The site on nitrogen regulatory protein P-II from Nitrosopumilales posed a problem of mixed chemistry. Its helical surface set alanines, valines and a methionine among lysines, acids and an asparagine, so a binder had to cover nonpolar patches while accommodating the polar groups beside them.

Target: MKKIEAVIQSVREDDVVEALCKMKLGGFSISEGRGCGGSSKDFTNIETVCTVVEDSNVNKVVAAIVEAAHMSTSGDGKIFVSPVENVTDISTKEQGGKYL

Starting nanobody: EVQLLESGGGLVQPGGSLRLSCAASGRISDGYVLAWFRQAPGKERELVSEILSYLPPYYADSVKGRFTISRDNSKNTLYLQMNSLKPEDTAVYYCNAMRFRGGDEYDYWGQGTLVTVSS

Modelled complex:
Amino acid sequence: MKKIEAVIQSVREDDVVEALCKMKLGGFSISEGRGCGGSSKDFTNIETVCTVVEDSNVNKVVAAIVEAAHMSTSGDGKIFVSPVENVTDISTKEQGGKYL
Amino acid sequence: EVQLLESGGGLVQPGGSLRLSCAASGRISDGYVLAWFRQAPGKERELVSEILSYLPPYYADSVKGRFTISRDNSKNTLYLQMNSLKPEDTAVYYCNAMRFRGGDEYDYWGQGTLVTVSS
């Protein structure tokens, strides 16, 4: 399993959400924030989208987010892919699944 | 539109090697997820390996360390190097190209190439 964390510009949130919803993922979360980077000297409004997926779906999910969030600027954002050792469902106390 | 044509399948002894090729006849940008699937007789089609140009390749656990996926952009061709072949690798192998456009998924498939690993 992998965790995907996509830091995107706030103006692209709706397109990214729509793309992910069409993929029938187990779920994803969105956090609002501010970020700084690229050639910008100021903080800008960003969104962080987080989901956990099977390894076989990582490339597909990354491709979907990139296509939905891309604007050909240095500030388009970044996607972090990291391994997930364990997932515990708070309700059932079972391990596994995609409950975000 | 993309058309895909697989080649390189055949009969090989256990422990042998084959290299599959998938020639594309259309634009394949770096936004395409390119993949190899396989379907053994009486089984469902399964993902073997896939590549997105800016991410590490994915491999199914059953082929890790034995198979290598690669892409040659100048030839518009996807490859699968299959080493240490086992009878369990016997299947029809399919090339797949997928992309997103406007939030929708678009898939293109080849006709398949047969790989037989005799025991």

The structures and effects described here were all computed by modelling, and none was measured. Residues are numbered sequentially along each chain, without an antibody numbering scheme. Mutations were always in the nanobody, and each trial was compared with the template, meaning the best design up to that point.

## Trial 1: F100R

F100, in CDR3, lay against the target's M23, K60, A63, A64 and E67. Arginine here was predicted to weaken binding severely, and the complex could no longer be modelled reliably. The ring had covered a largely nonpolar patch, which probably suited a flexible, charged side chain poorly.

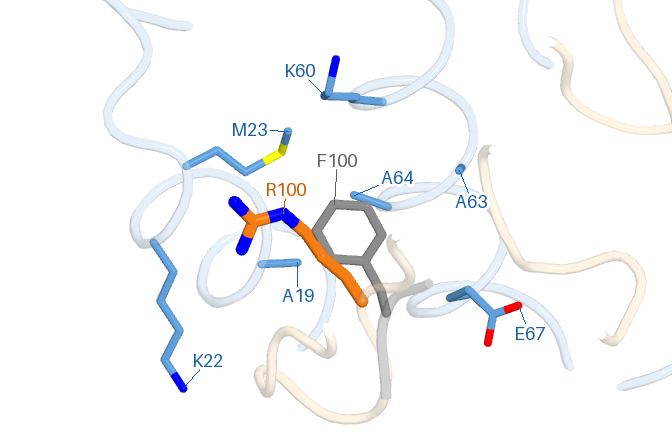
F100R near target A19, K22, M23, K60, A63, A64 and E67, with the old side chain gray, the new one orange and target residues blue. Dashes in these pictures mark polar contacts in a single prediction; a bond that most other predictions lack is treated as absent in the text.

## Trial 2: V33T+E105D

V33 in CDR1 rested on the target's N59, while E105 in CDR3 grazed its K60. Predicted binding was greatly reduced, and no dependable arrangement emerged. Threonine added a hydroxyl at a packing position and aspartate shortened the acid's reach, but either could have been responsible.

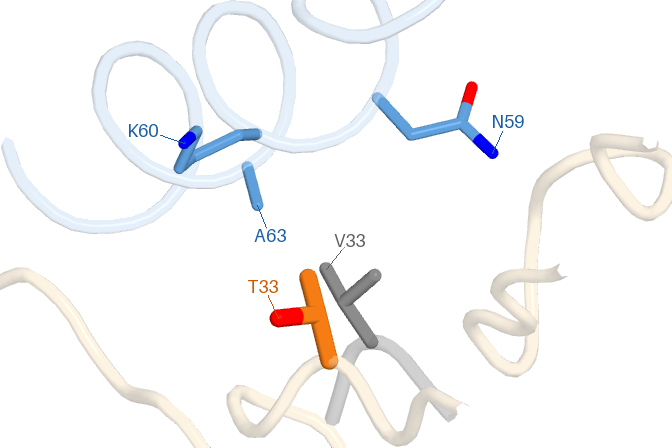
V33T with target N59, K60 and A63.

## Trial 3: M98G+G103T

Both positions were in CDR3, where M98 leaned on the target's K60 and G103 skimmed A19 and K22. The predicted effect was strongly negative, with the nanobody's placement left uncertain. Removing methionine may have left a gap, or threonine may have strained a turn that needed glycine's flexibility.

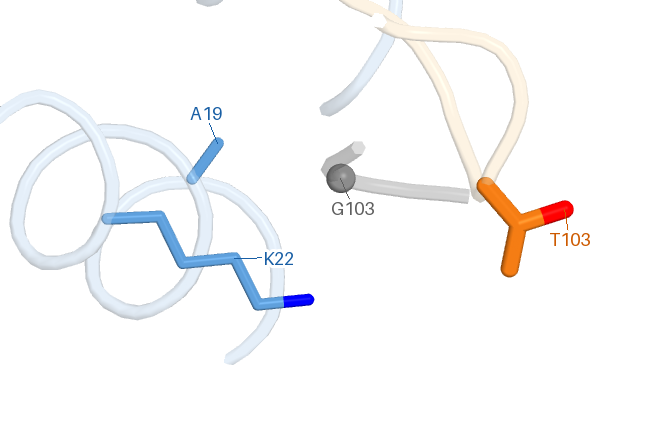
G103T laid onto the template's pose, with target A19 and K22.

## Trial 4: Y54F+F100N

Y54 in CDR2 contacted the target's V66, and F100 covered the patch around A63 and A64. This variant was expected to be a much weaker binder and had no trustworthy modelled position. Replacing the ring with a small amide seemed the likelier cause, given trial 1, though the loss of tyrosine's hydroxyl was not tested alone.

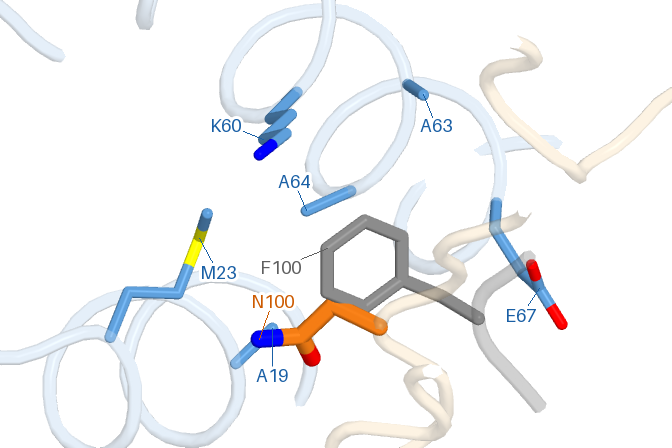
F100N with target A19, M23, K60, A63, A64 and E67.

## Trial 5: P56T+F100V

P56 in CDR2 only brushed the target's N59, whereas F100 reached from M23 to E67. Predicted binding fell sharply, and the model settled on no convincing complex. Valine was nonpolar but perhaps too short to span the patch. Losing proline's backbone constraint may also have contributed.

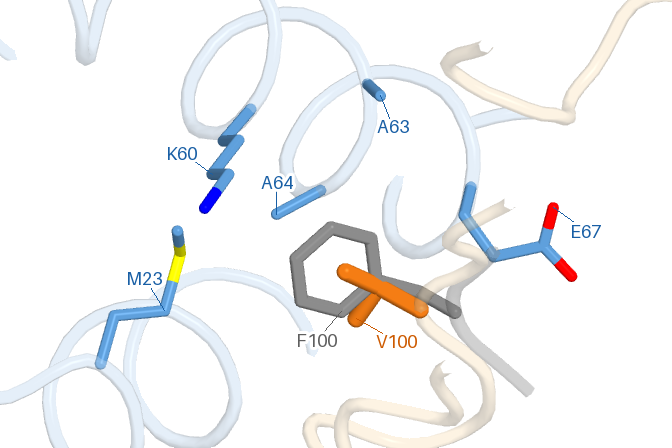
F100V with target M23, K60, A63, A64 and E67.

## Trial 6: L55K

L55 in CDR2 sat against the target's N59 and V62. Lysine was predicted to weaken binding. It kept N59 but lost V62, and F100 slipped off K60, A63 and E67. New polar links, from nanobody E50 to N59, R99 to E67 and the G103 backbone to K22, did not compensate. Nonpolar packing apparently mattered more than these additions.

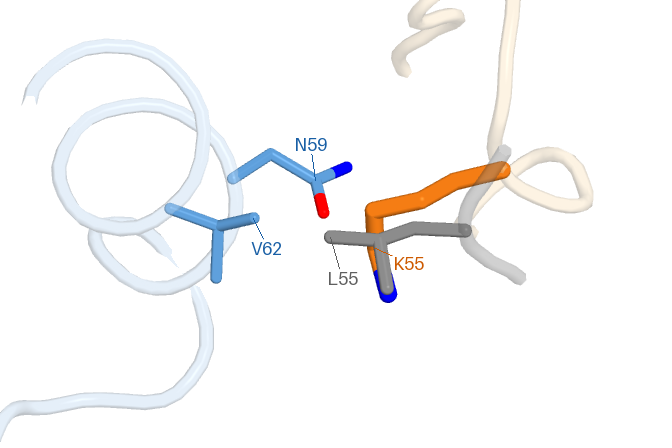
L55K with target N59 and V62.

## Trial 7: Y58L

The CDR2 residue Y58 lay across the target's D55 and S56. With leucine, predicted binding was reduced. Only the S56 contact survived, and framework residue L47 parted from S56, although nanobody E50 gained a hydrogen bond to N59. Tyrosine's longer, polar-tipped side chain probably suited this polar edge better.

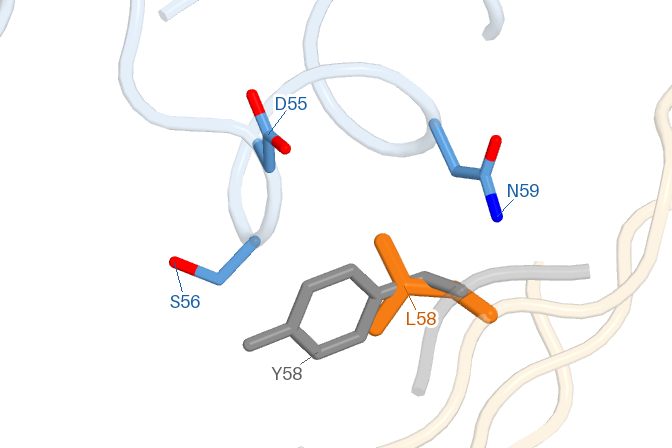
Y58L with target D55, S56 and N59.

## Trial 8: V33R

V33 had rested on the target's N59. Arginine left predicted binding essentially unchanged, and the mutation was not kept. R33 found no consistent partner, and the nanobody's P56 backbone gained a hydrogen bond to N59, while L47 lost S56, L52 lost A63 and F100 lost M23. Valine thus seemed dispensable, although the contacts did not explain why those losses cost so little.

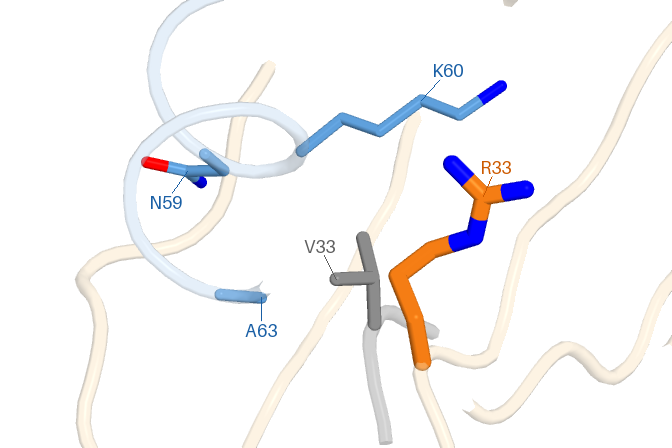
V33R with target N59, K60 and A63.

## Trial 9: Y32W

Y32 in CDR1 had no lasting contact with the target. Tryptophan was predicted to strengthen binding, and this variant became the template. W32 also stayed off the target, and nanobody L47 lost its contact with S56, so the contacts did not account for the gain. The larger ring may have supported the neighbouring loops.

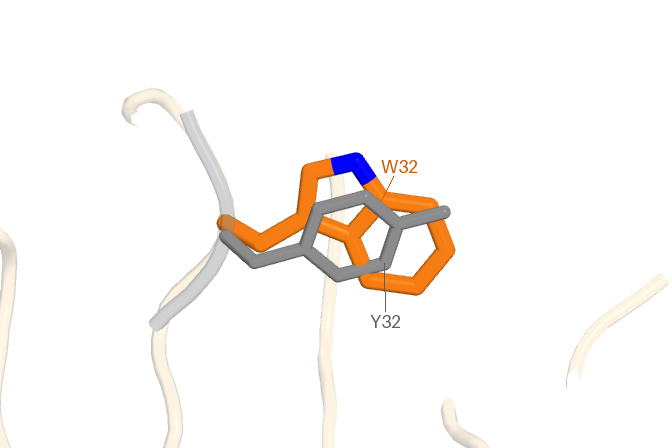
Y32W, with no target residue close enough to draw.

## Trial 10: G31P+Y54V

G31 in CDR1 lightly touched the target's A63, and Y54 met V66. The pair had a large negative effect on predicted binding. Neither new residue held a target contact, and nanobody V33 and L55 both lost N59, though E50 gained a hydrogen bond to it. Proline may have distorted CDR1, or valine may have lacked the necessary reach.

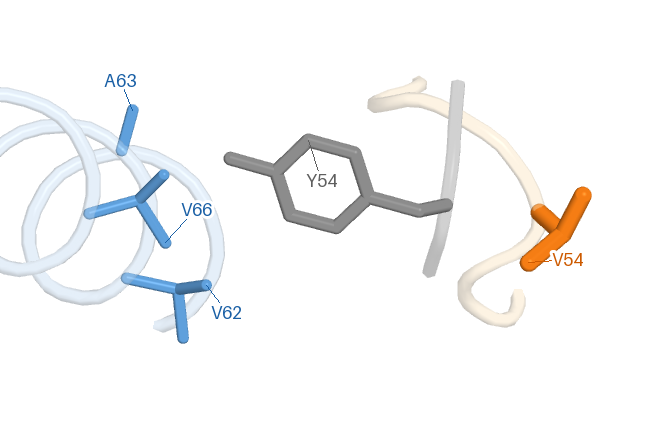
Y54V with target V62, A63 and V66.

## Trial 11: G102R

The backbone of G102 in CDR3 formed a hydrogen bond with the target's E67. Predicted binding was about the same with arginine, so the template stood. R102 kept that bond but added no salt bridge. An interaction made through the main chain could evidently survive a much larger side chain.

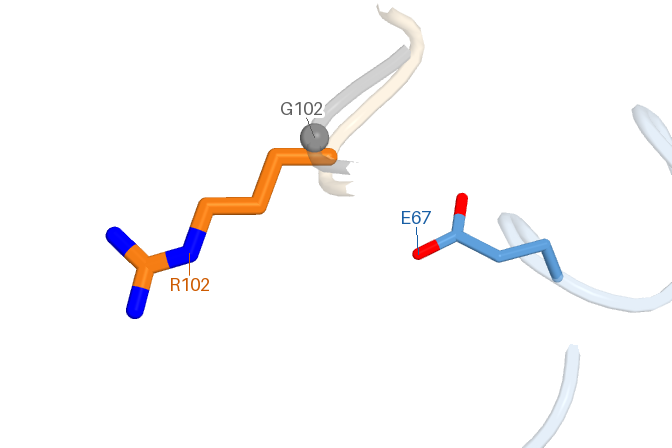
G102R with target E67.

## Trial 12: S29D+M98V

S29 in CDR1 made no regular target contact, and M98 leaned on the target's K60. Predicted binding was improved, and both mutations were carried forward alongside Y32W. D29 remained off the target, while V98 kept the K60 contact. Nanobody V33 now reached K60 too, L47 regained S56, and R99 formed a salt bridge with E67. A compact valine may have let the surfaces settle closer, but its contribution could not be separated from the aspartate's.

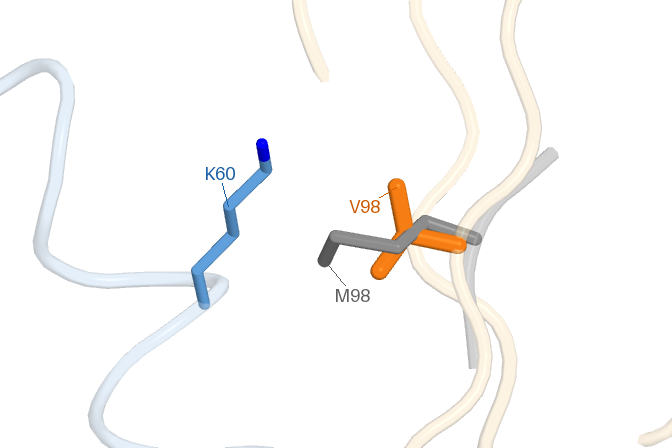
M98V with target K60.

## Trial 13: R99E

R99 in CDR3 was paired with the target's E67 in a salt bridge. Reversing its charge had no appreciable predicted effect and was not adopted. E99 had no stable target contact, suggesting that the bridge had contributed little, as is common for ion pairs exposed to water.

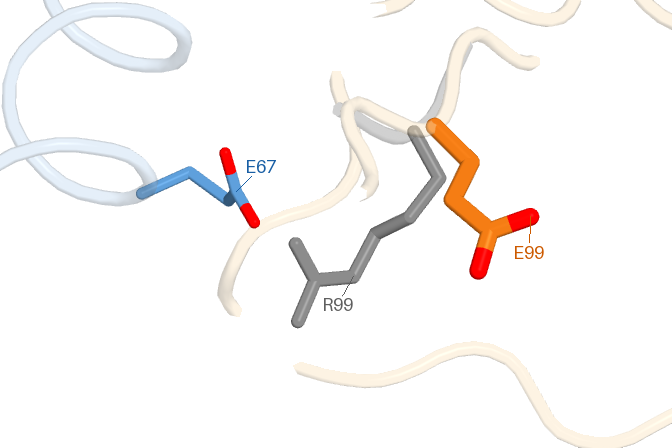
R99E with target E67.

## Trial 14: P56V

P56 had only a glancing contact with the target's N59. The valine variant was expected to be a weaker binder. V56 touched N59 just as lightly, and nanobody E50 gained a backbone hydrogen bond to it, so the contacts offered no explanation. Proline probably helped hold CDR2 in shape, which would also fit trial 5.

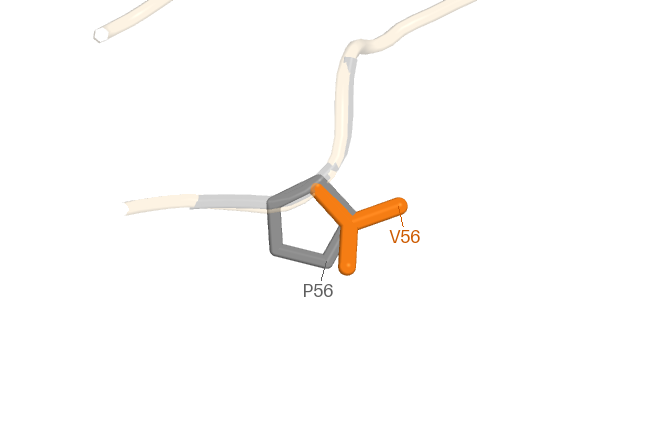
P56V, with no target residue close enough to draw.

## Trial 15: R101S

R101 in CDR3 grazed the target's E67. Serine left predicted binding effectively level, and the template was retained. S101 still grazed E67, which lost its salt bridge with nanobody R99 and gained a hydrogen bond from the G102 backbone. The polar contacts around this acid appeared interchangeable.

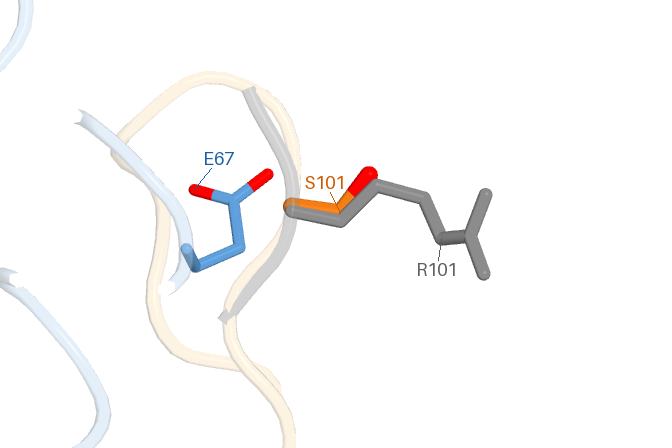
R101S with target E67.

## Trial 16: E50I

E50, at the start of CDR2, pressed against the target's N59. The predicted effect of isoleucine was neutral, and it was not taken up. I50 kept the N59 contact, while nanobody L52 lost V62. This position seemed to supply bulk, with little need for a charge.

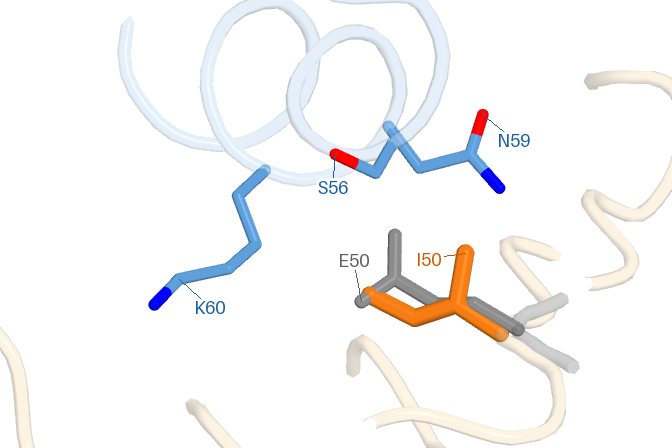
E50I with target S56, N59 and K60.

## Trial 17: L52R

L52 in CDR2 nestled among the target's N59, V62 and A63. Arginine was predicted to weaken binding drastically, and no reliable complex was obtained. A long, charged side chain probably could not fit this close, mostly nonpolar contact without displacing the loop.

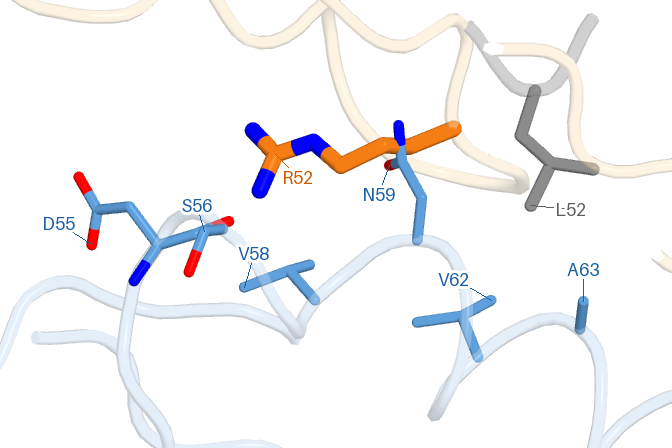
L52R laid onto the template's pose, with target D55, S56, V58, N59, V62 and A63.

## Trial 18: I51K+L52I

In CDR2, I51 skimmed the target's N59, and L52 contacted N59, V62 and A63. Predicted binding was reduced. K51 still skimmed N59, but I52 reached only N59, and nanobody V33 lost both N59 and K60. Isoleucine branches closer to the backbone than leucine and may have fitted less well, though lysine could equally have disturbed the loop's base.

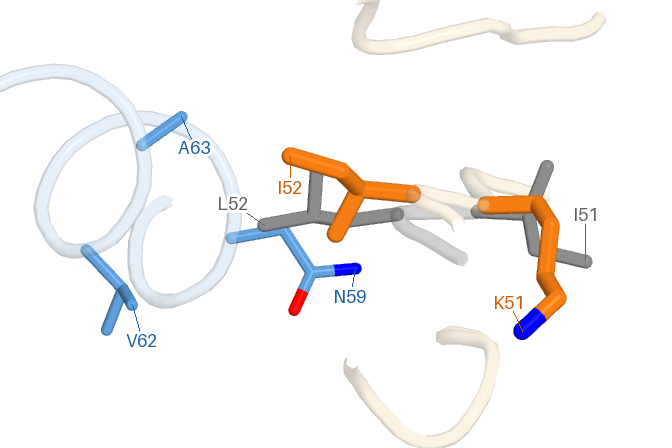
I51K+L52I with target N59, V62 and A63.

## The best design and what the site favored

The best design came from trial 12 and carried S29D+Y32W+M98V. It was expected to be a much stronger binder than the starting nanobody, although its modelled interface was only moderately certain.

Final nanobody: EVQLLESGGGLVQPGGSLRLSCAASGRIDDGWVLAWFRQAPGKERELVSEILSYLPPYYADSVKGRFTISRDNSKNTLYLQMNSLKPEDTAVYYCNAVRFRGGDEYDYWGQGTLVTVSS

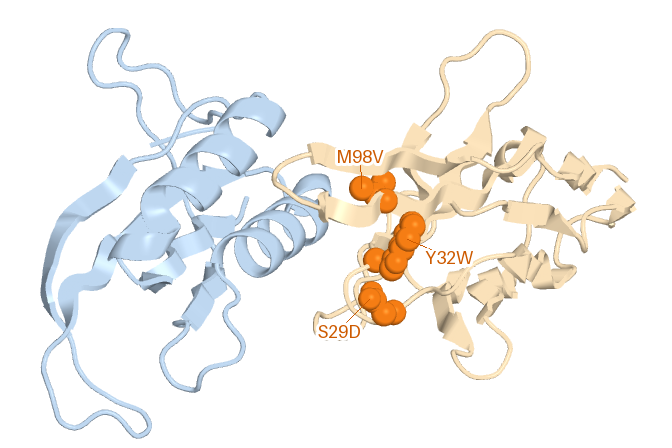
The whole final complex, with the target pale blue, the nanobody pale orange and side chains that differ from the start as orange spheres.

The predictions favored nonpolar cover over the target's helical face: phenylalanine at nanobody position 100 across M23, K60, A63, A64 and E67, and leucines at 52 and 55 around N59 and V62. They also favored tyrosine at 58 beside target D55 and S56, proline at 56, and tryptophan at 32 despite its lack of direct contact. Valine at 98, against target K60, was supported only together with aspartate at 29.

Charge pairing had less support. The final model linked nanobody R99 to target E67, D104 to K22 and E105 to K60, but the first was dispensable and the others were never tested alone. Nanobody positions 33, 50, 99, 101 and 102 each tolerated a very different side chain. What the predictions argued against most clearly was a positive charge at 52, 55 or 100, and every variant that gave up the ring at 100 was predicted to bind far more weakly.